# Side-chain swaps in a minibinder against ribosomal protein uL23

The target is large ribosomal subunit protein uL23 from an Anaerolineae bacterium. Its binding site is a face of strands and neighboring loops, where hydrophobic side chains lie among lysines and arginines. All structures and effects on binding described here are computed, not measured.

Target sequence: MNIYDVILRPITTEKVYRLRPEGKYAFEVAPKANKHEVKAAVEKAFEVNVVAVNMINIPPKRRRVGRRWIVSQPQRRKAIVKLAAGQSIRALETA

Starting binder, 63 residues: PIDVDEIIKQARKIVKKGKREGIPKEDIFDILAIEISEDFEDEDDDDEFNEVIEKVKDIIEEQ

The predicted pose of the binder on its target:
Amino acid sequence: MNIYDVILRPITTEKVYRLRPEGKYAFEVAPKANKHEVKAAVEKAFEVNVVAVNMINIPPKRRRVGRRWIVSQPQRRKAIVKLAAGQSIRALETA
Amino acid sequence: PIDVDEIIKQARKIVKKGKREGIPKEDIFDILAIEISEDFEDEDDDDEFNEVIEKVKDIIEEQ
């Protein structure tokens, strides 16, 4: 997979709680991306070192429209990335 | 060893607090996923992590 197609968007909701452990960031990623592709993409895009990745698979949702089922939300994949100690992604932090 | 029961106990507290504060369910899920991942960083695959995440998703959808 092209490394530039791996990361779809950052997940910034943790800023509401400020519960995020230092050095951890979440991203929505391509549904077929694996841990190794995510690690490489984040390291290249943000010039950081990634020490751990946890993948989350979100299955598609269906809903009824009349007497039919449609896919209302496609399969999604999220990744949680831990950076090497002392590193951060400035662009993803709001000050 | 990973204490899944304690993880779930803490997740229920965070869900209750987040719902009381009007935090959207998807935001609560993302916050919990990040926090829970701390316990699974050294594992070769994410099967156990995703099992816990599914339980958390069920907790969020209660009520």

The binder engages mainly through helix 2. Its I31 and I34 supply hydrophobic packing, while its E26, D30, E38, E41 and D46 form salt bridges with basic target residues.

## I34->M, E35->R, F40->Y

Assuming the binder acquires these helix 2 swaps, the complex is predicted to be more stable. M34 keeps the isoleucine's packing and adds target R20 and Y25. R35, unlike the glutamate, reaches the target, hydrogen-bonding to the L19 backbone and packing on P21. Y40 retains a backbone bond to target N54. Broader loop coverage plausibly helps, though no swap is isolated. All three carry forward.

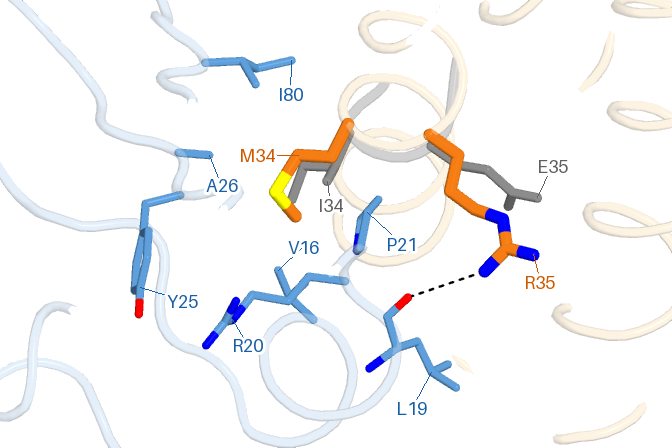
I34->M and E35->R near target L19, R20, P21 and Y25, with old side chains gray, new ones orange and target residues blue. These views use one predicted model apiece and draw its polar contacts as dashes; the discussion ignores those that don't recur across predictions.

## D27->E, D42->H

When these swaps are applied, predicted binding strengthens. In helix 2, D27 hydrogen-bonds to target T13 and packs on T13 and V16. One carbon longer, E27 keeps that packing, adds K15 and bonds instead to the K15 and V16 backbone. Loop position 42 makes no steady contact either way, so the added reach is the likelier cause. Both swaps join the best design so far.

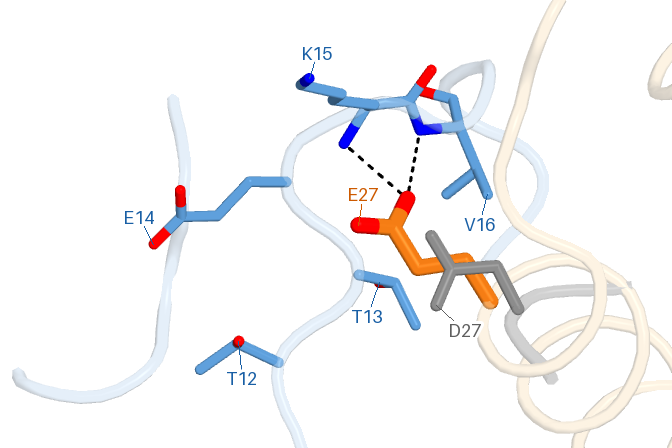
D27->E beside target T13, K15 and V16.

## R35->L, S37->A, D44->E

For this variant, the computed strength of binding shrinks. L35 still packs on target P21 and A37 on N54 and I80, but their side chains cannot form the former hydrogen bonds to target L19 and K24. In the binder's loop, E44 only grazes target K35, losing a backbone bond. Packing alone seems not to compensate, and the swaps are dropped.

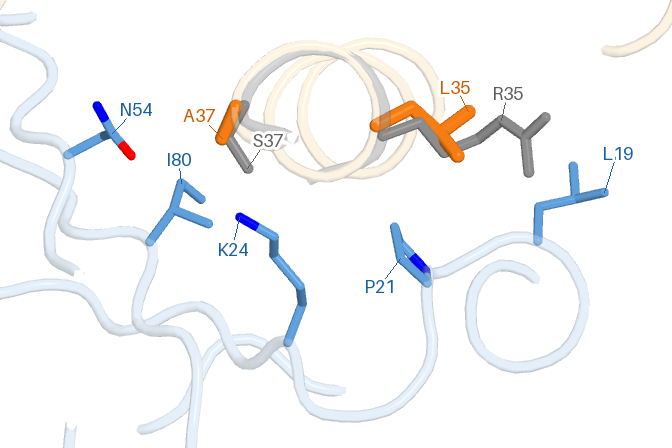
S37->A and R35->L near target L19, P21, K24 and N54.

## E27->K, F29->Y

Against the best design so far, these swaps sharply lower predicted affinity. No reliable pose emerges, so the new contacts are unknown. Lysine may be repelled near target K15, while tyrosine adds a hydroxyl to a helix 2 ring that packs on target I56. Neither is kept.

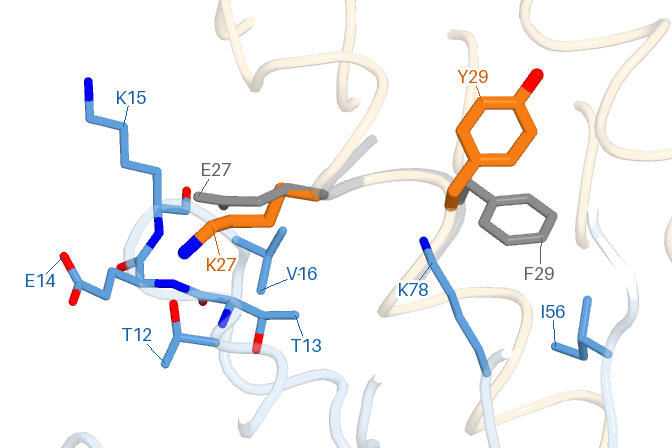
E27->K and F29->Y, laid onto the earlier pose, near target K15, V16 and I56.

## I23->Y, F49->M

With these swaps, the modelled complex is less stable. Y23, in a binder loop, keeps its packing on target K15 and V16 and gains a bond to the K15 backbone, which binder E27 loses. In helix 3, M49 holds target N54 but gives up I56, which binder I53 now touches. The aromatic ring may cover this patch better, and both swaps are discarded.

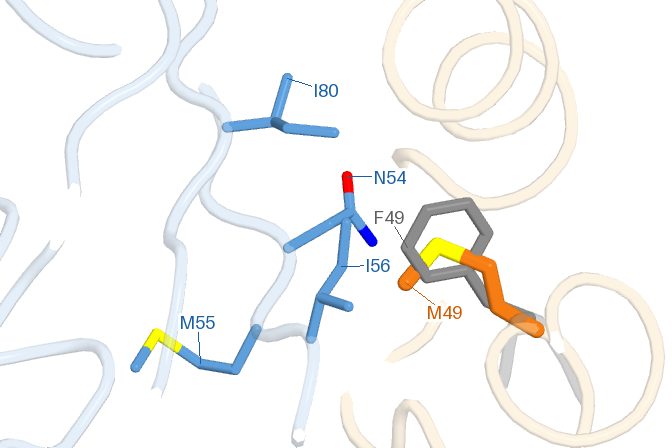
F49->M beside target N54 and I56.

## E26->P, E41->A

Once these swaps are made, binding is expected to weaken. Proline removes the salt bridges from helix 2 to target R76 and K78. Alanine removes a loop salt bridge to target K24 and most packing there. Binder E38 picks up K24, apparently without making up for the lost charge pairs. The variant is set aside.

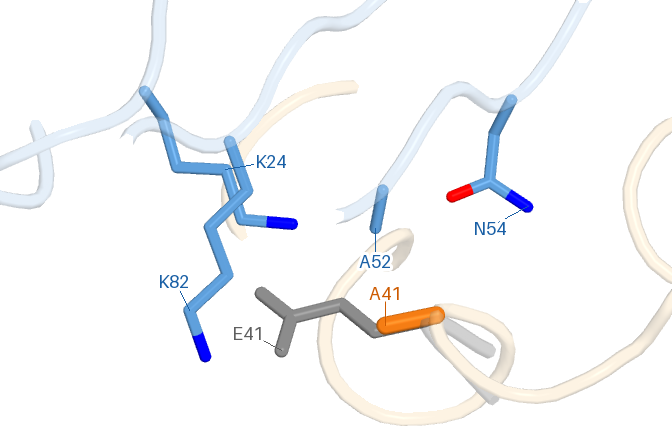
E41->A near target K24, A52, N54 and K82.

## R35->M, E38->L, D44->F

For this variant, predicted binding falls steeply, and its placement is uncertain. Three charged binder residues become hydrophobic. Losing R35's bond to target L19, and two acids facing a basic surface, could explain the drop. None is retained.

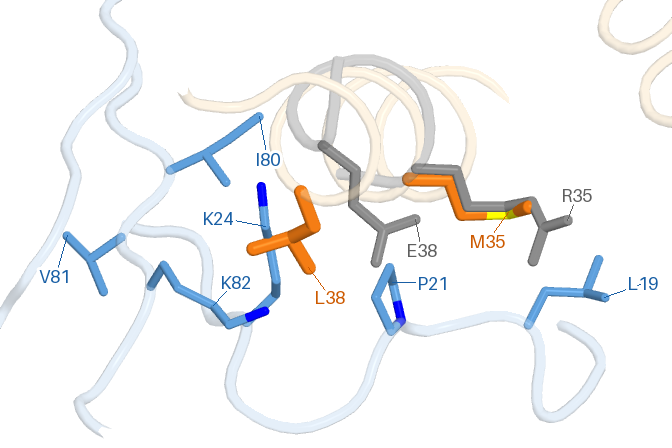
E38->L and R35->M, laid onto the earlier pose, near target L19, P21 and K24.

## I23->V, E27->D

Relative to the best design so far, these swaps lower computed affinity. V23 shifts from target K15 and V16 to Y17. D27 keeps its charge but merely brushes target T12 and T13, without the backbone bonds. Both shorter side chains appear to lack reach, and neither is adopted.

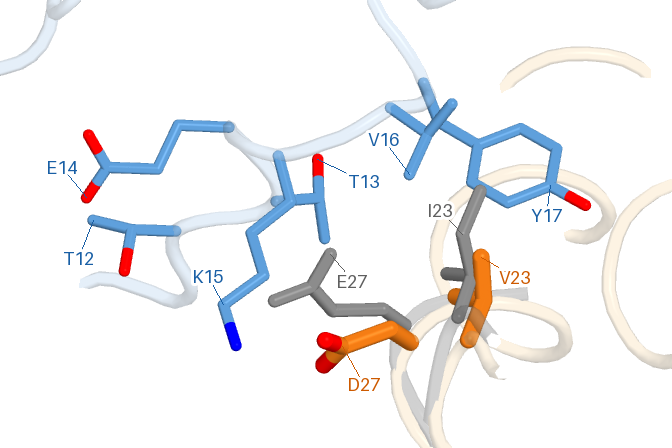
E27->D and I23->V along the target stretch from T12 to Y17.

## I14->M, E27->M, E43->Q

Assuming the binder acquires these swaps, the complex is predicted to be about as stable as before. M27 packs on target T13, K15 and V16 without glutamate's hydrogen bonds, and binder I31 gains T13. Position 14, in helix 1, stays off the interface, and loop residue Q43 keeps its backbone bond to target K35. A long, flexible side chain at 27 may thus suffice without a charge. The best design so far stands.

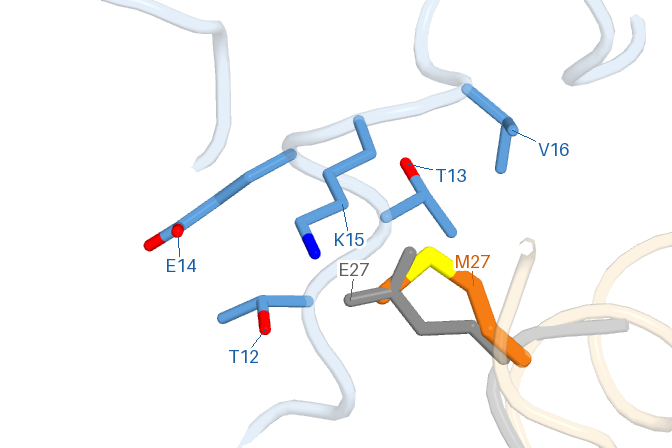
E27->M beside target T13, K15 and V16.

## K9->R, R35->E, S37->A

When these swaps are applied, modelled binding weakens. Position 9, in helix 1, makes no steady target contact. E35 cannot donate arginine's hydrogen bond to the target L19 backbone and scarcely meets P21, while A37 again forfeits the bond to target K24. Either loss could contribute, and the variant is dropped.

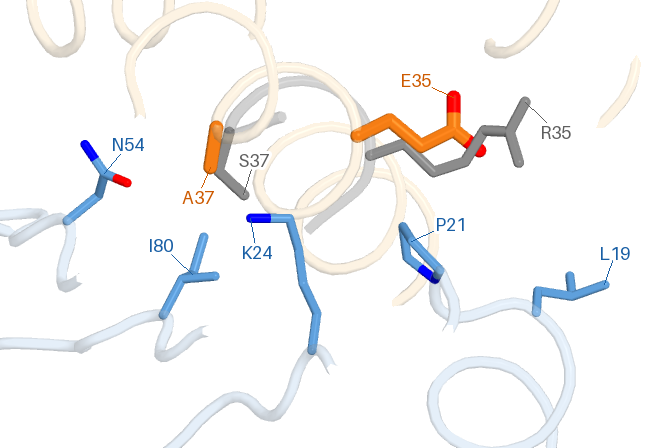
S37->A and R35->E near target L19, P21, K24 and N54.

## K17->R, M34->I, S37->A

For this variant, the predicted strength of binding declines. Binder position 17, in helix 1, stays clear of the target, and I34 trades target Y25 for K24. As in both earlier A37 variants, the hydrogen bond to target K24 disappears and binder I23, E27 and I31 shed contacts with the target's K15 to R20 stretch. This recurrence suggests that serine helps seat helix 2. The swaps are not kept.

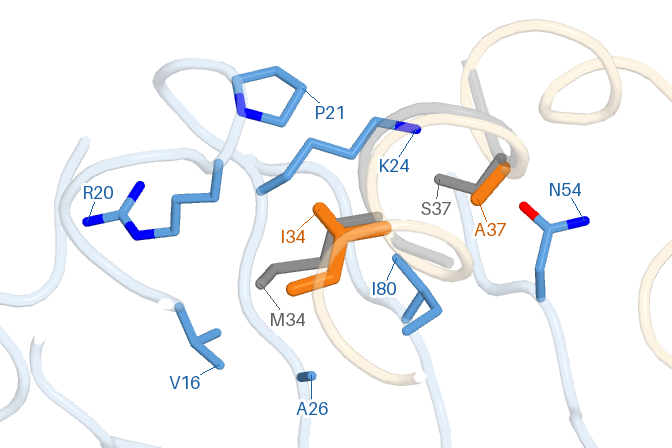
M34->I and S37->A near target R20, P21, K24 and I80.

## E27->D, S37->L, N50->D

With the best design so far as the baseline, these swaps greatly lower predicted affinity and leave no dependable pose. D27 shortens the reach toward target K15, and leucine puts bulk where a small serine bonds to target K24. In helix 3, D50 lacks the amide that may secure the bond to the target M55 backbone. All are discarded.

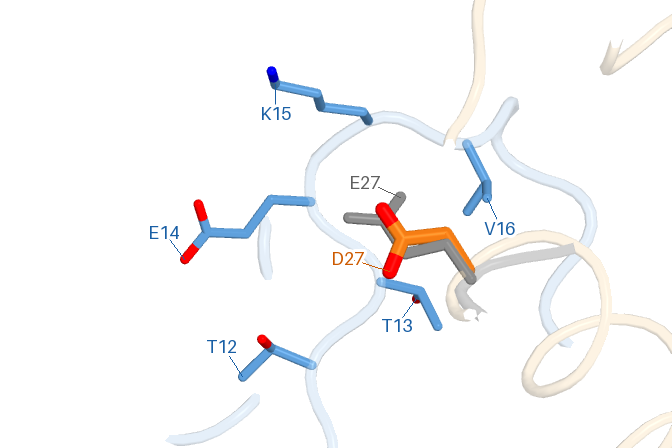
E27->D, laid onto the earlier pose, beside target T13, K15 and V16.

## E27->R, F49->W

If the binder takes these swaps, the complex is predicted to be far less stable, with its arrangement unresolved. Arginine, like lysine, would bring positive charge near target K15, and tryptophan may crowd target N54 and I56. Neither carries forward.

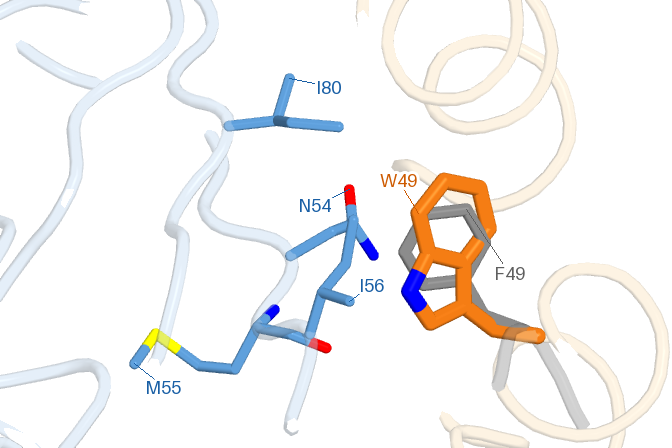
F49->W, laid onto the earlier pose, beside target N54 and I56.

## I23->G, E27->F, F49->M

When these swaps are applied, computed binding weakens greatly. G23 has no side chain to pack, and F27 contacts target E14 instead of T13, K15 and V16. Binder I31 also loses target V16, and M49 again loses I56. Much of the hold on the target loop is gone, which probably contributes. The variant is set aside.

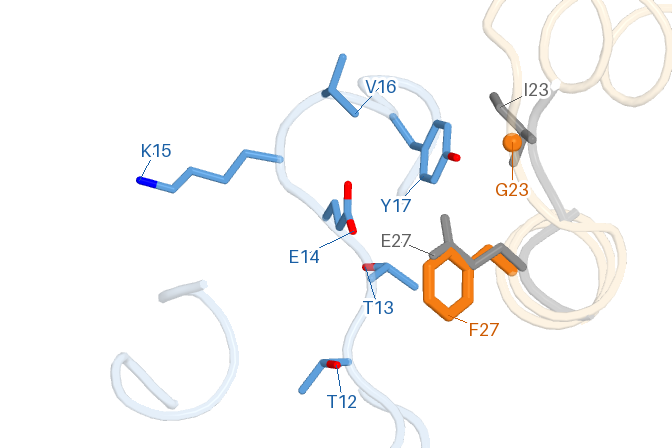
E27->F and I23->G along the target stretch from T12 to Y17.

## D30->S, R35->F

For this variant, predicted binding drops sharply, and no trustworthy pose is found. Serine in helix 2 cannot replace D30's salt bridge to target K78, nor phenylalanine R35's hydrogen bond to target L19. Either loss may matter, and both swaps are dropped.

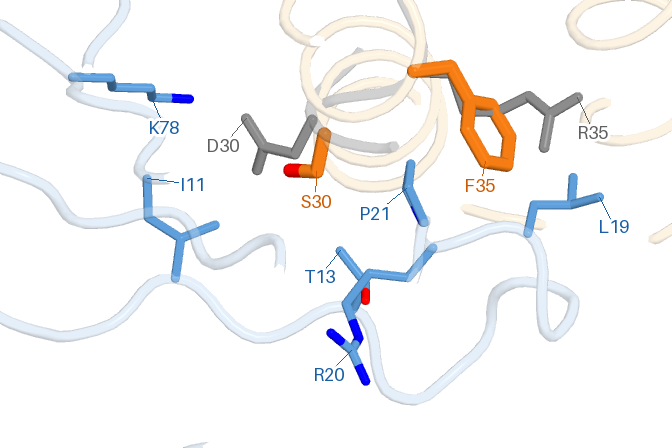
R35->F and D30->S, laid onto the earlier pose, near target I11, L19, P21 and K78.

## I23->V, E26->D, N50->D

Compared with the best design so far, these swaps lower expected affinity substantially, leaving the binder's position in doubt. V23 and D26 may be too short for target K15 and V16, and for R76 and K78, respectively. D50 may again forfeit the bond to target M55. None is kept.

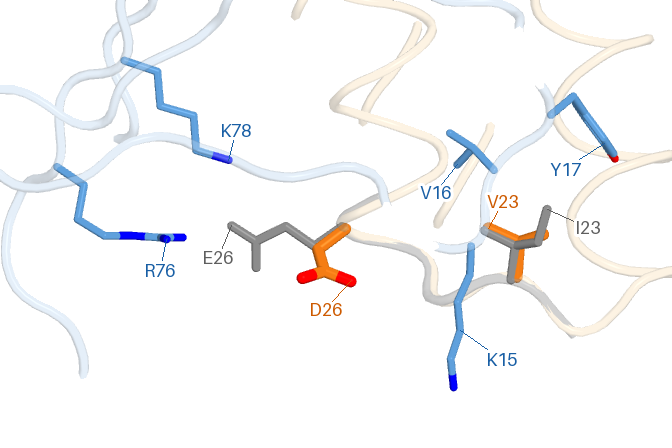
I23->V and E26->D, laid onto the earlier pose, near target K15, V16, R76 and K78.

## What the target wants from a binder

The best design overall carries D27->E, I34->M, E35->R, F40->Y and D42->H. Its modelled interface is confident, and it is predicted to bind far better than the starting design.

Final binder: PIDVDEIIKQARKIVKKGKREGIPKEEIFDILAMRISEDYEHEDDDDEFNEVIEKVKDIIEEQ

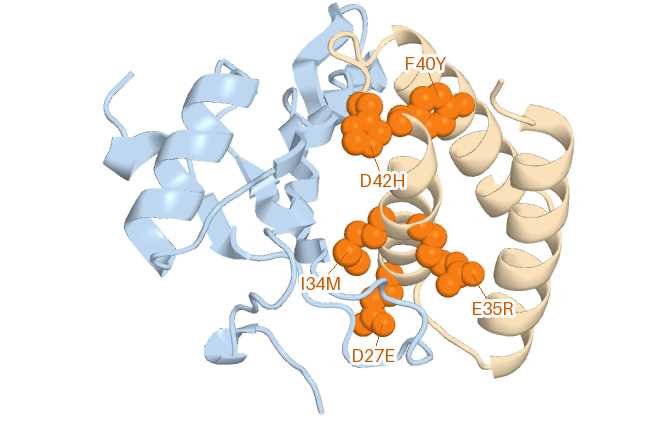
The final complex, with the target pale blue, the binder pale orange and side chains that differ from the start as orange spheres.

Because swaps come in groups, individual preferences are inferences. The predictions favor acids at binder positions 26, 30, 41 and 46, paired with target R76, K78, K24 and K35. They favor hydrophobic packing from binder I23, F29, I31, M34 and F49, and hydrogen bonds from binder R35, S37 and N50 to target L19, K24 and M55. Position 27 suits a long, unbranched side chain, glutamate or possibly methionine, against target T13, K15 and V16.

They disfavor positive, aromatic or shorter residues at 27, shortening I23, resizing F49, and giving up the salt bridges or the hydrogen-bonding side chains at 35, 37 and 50.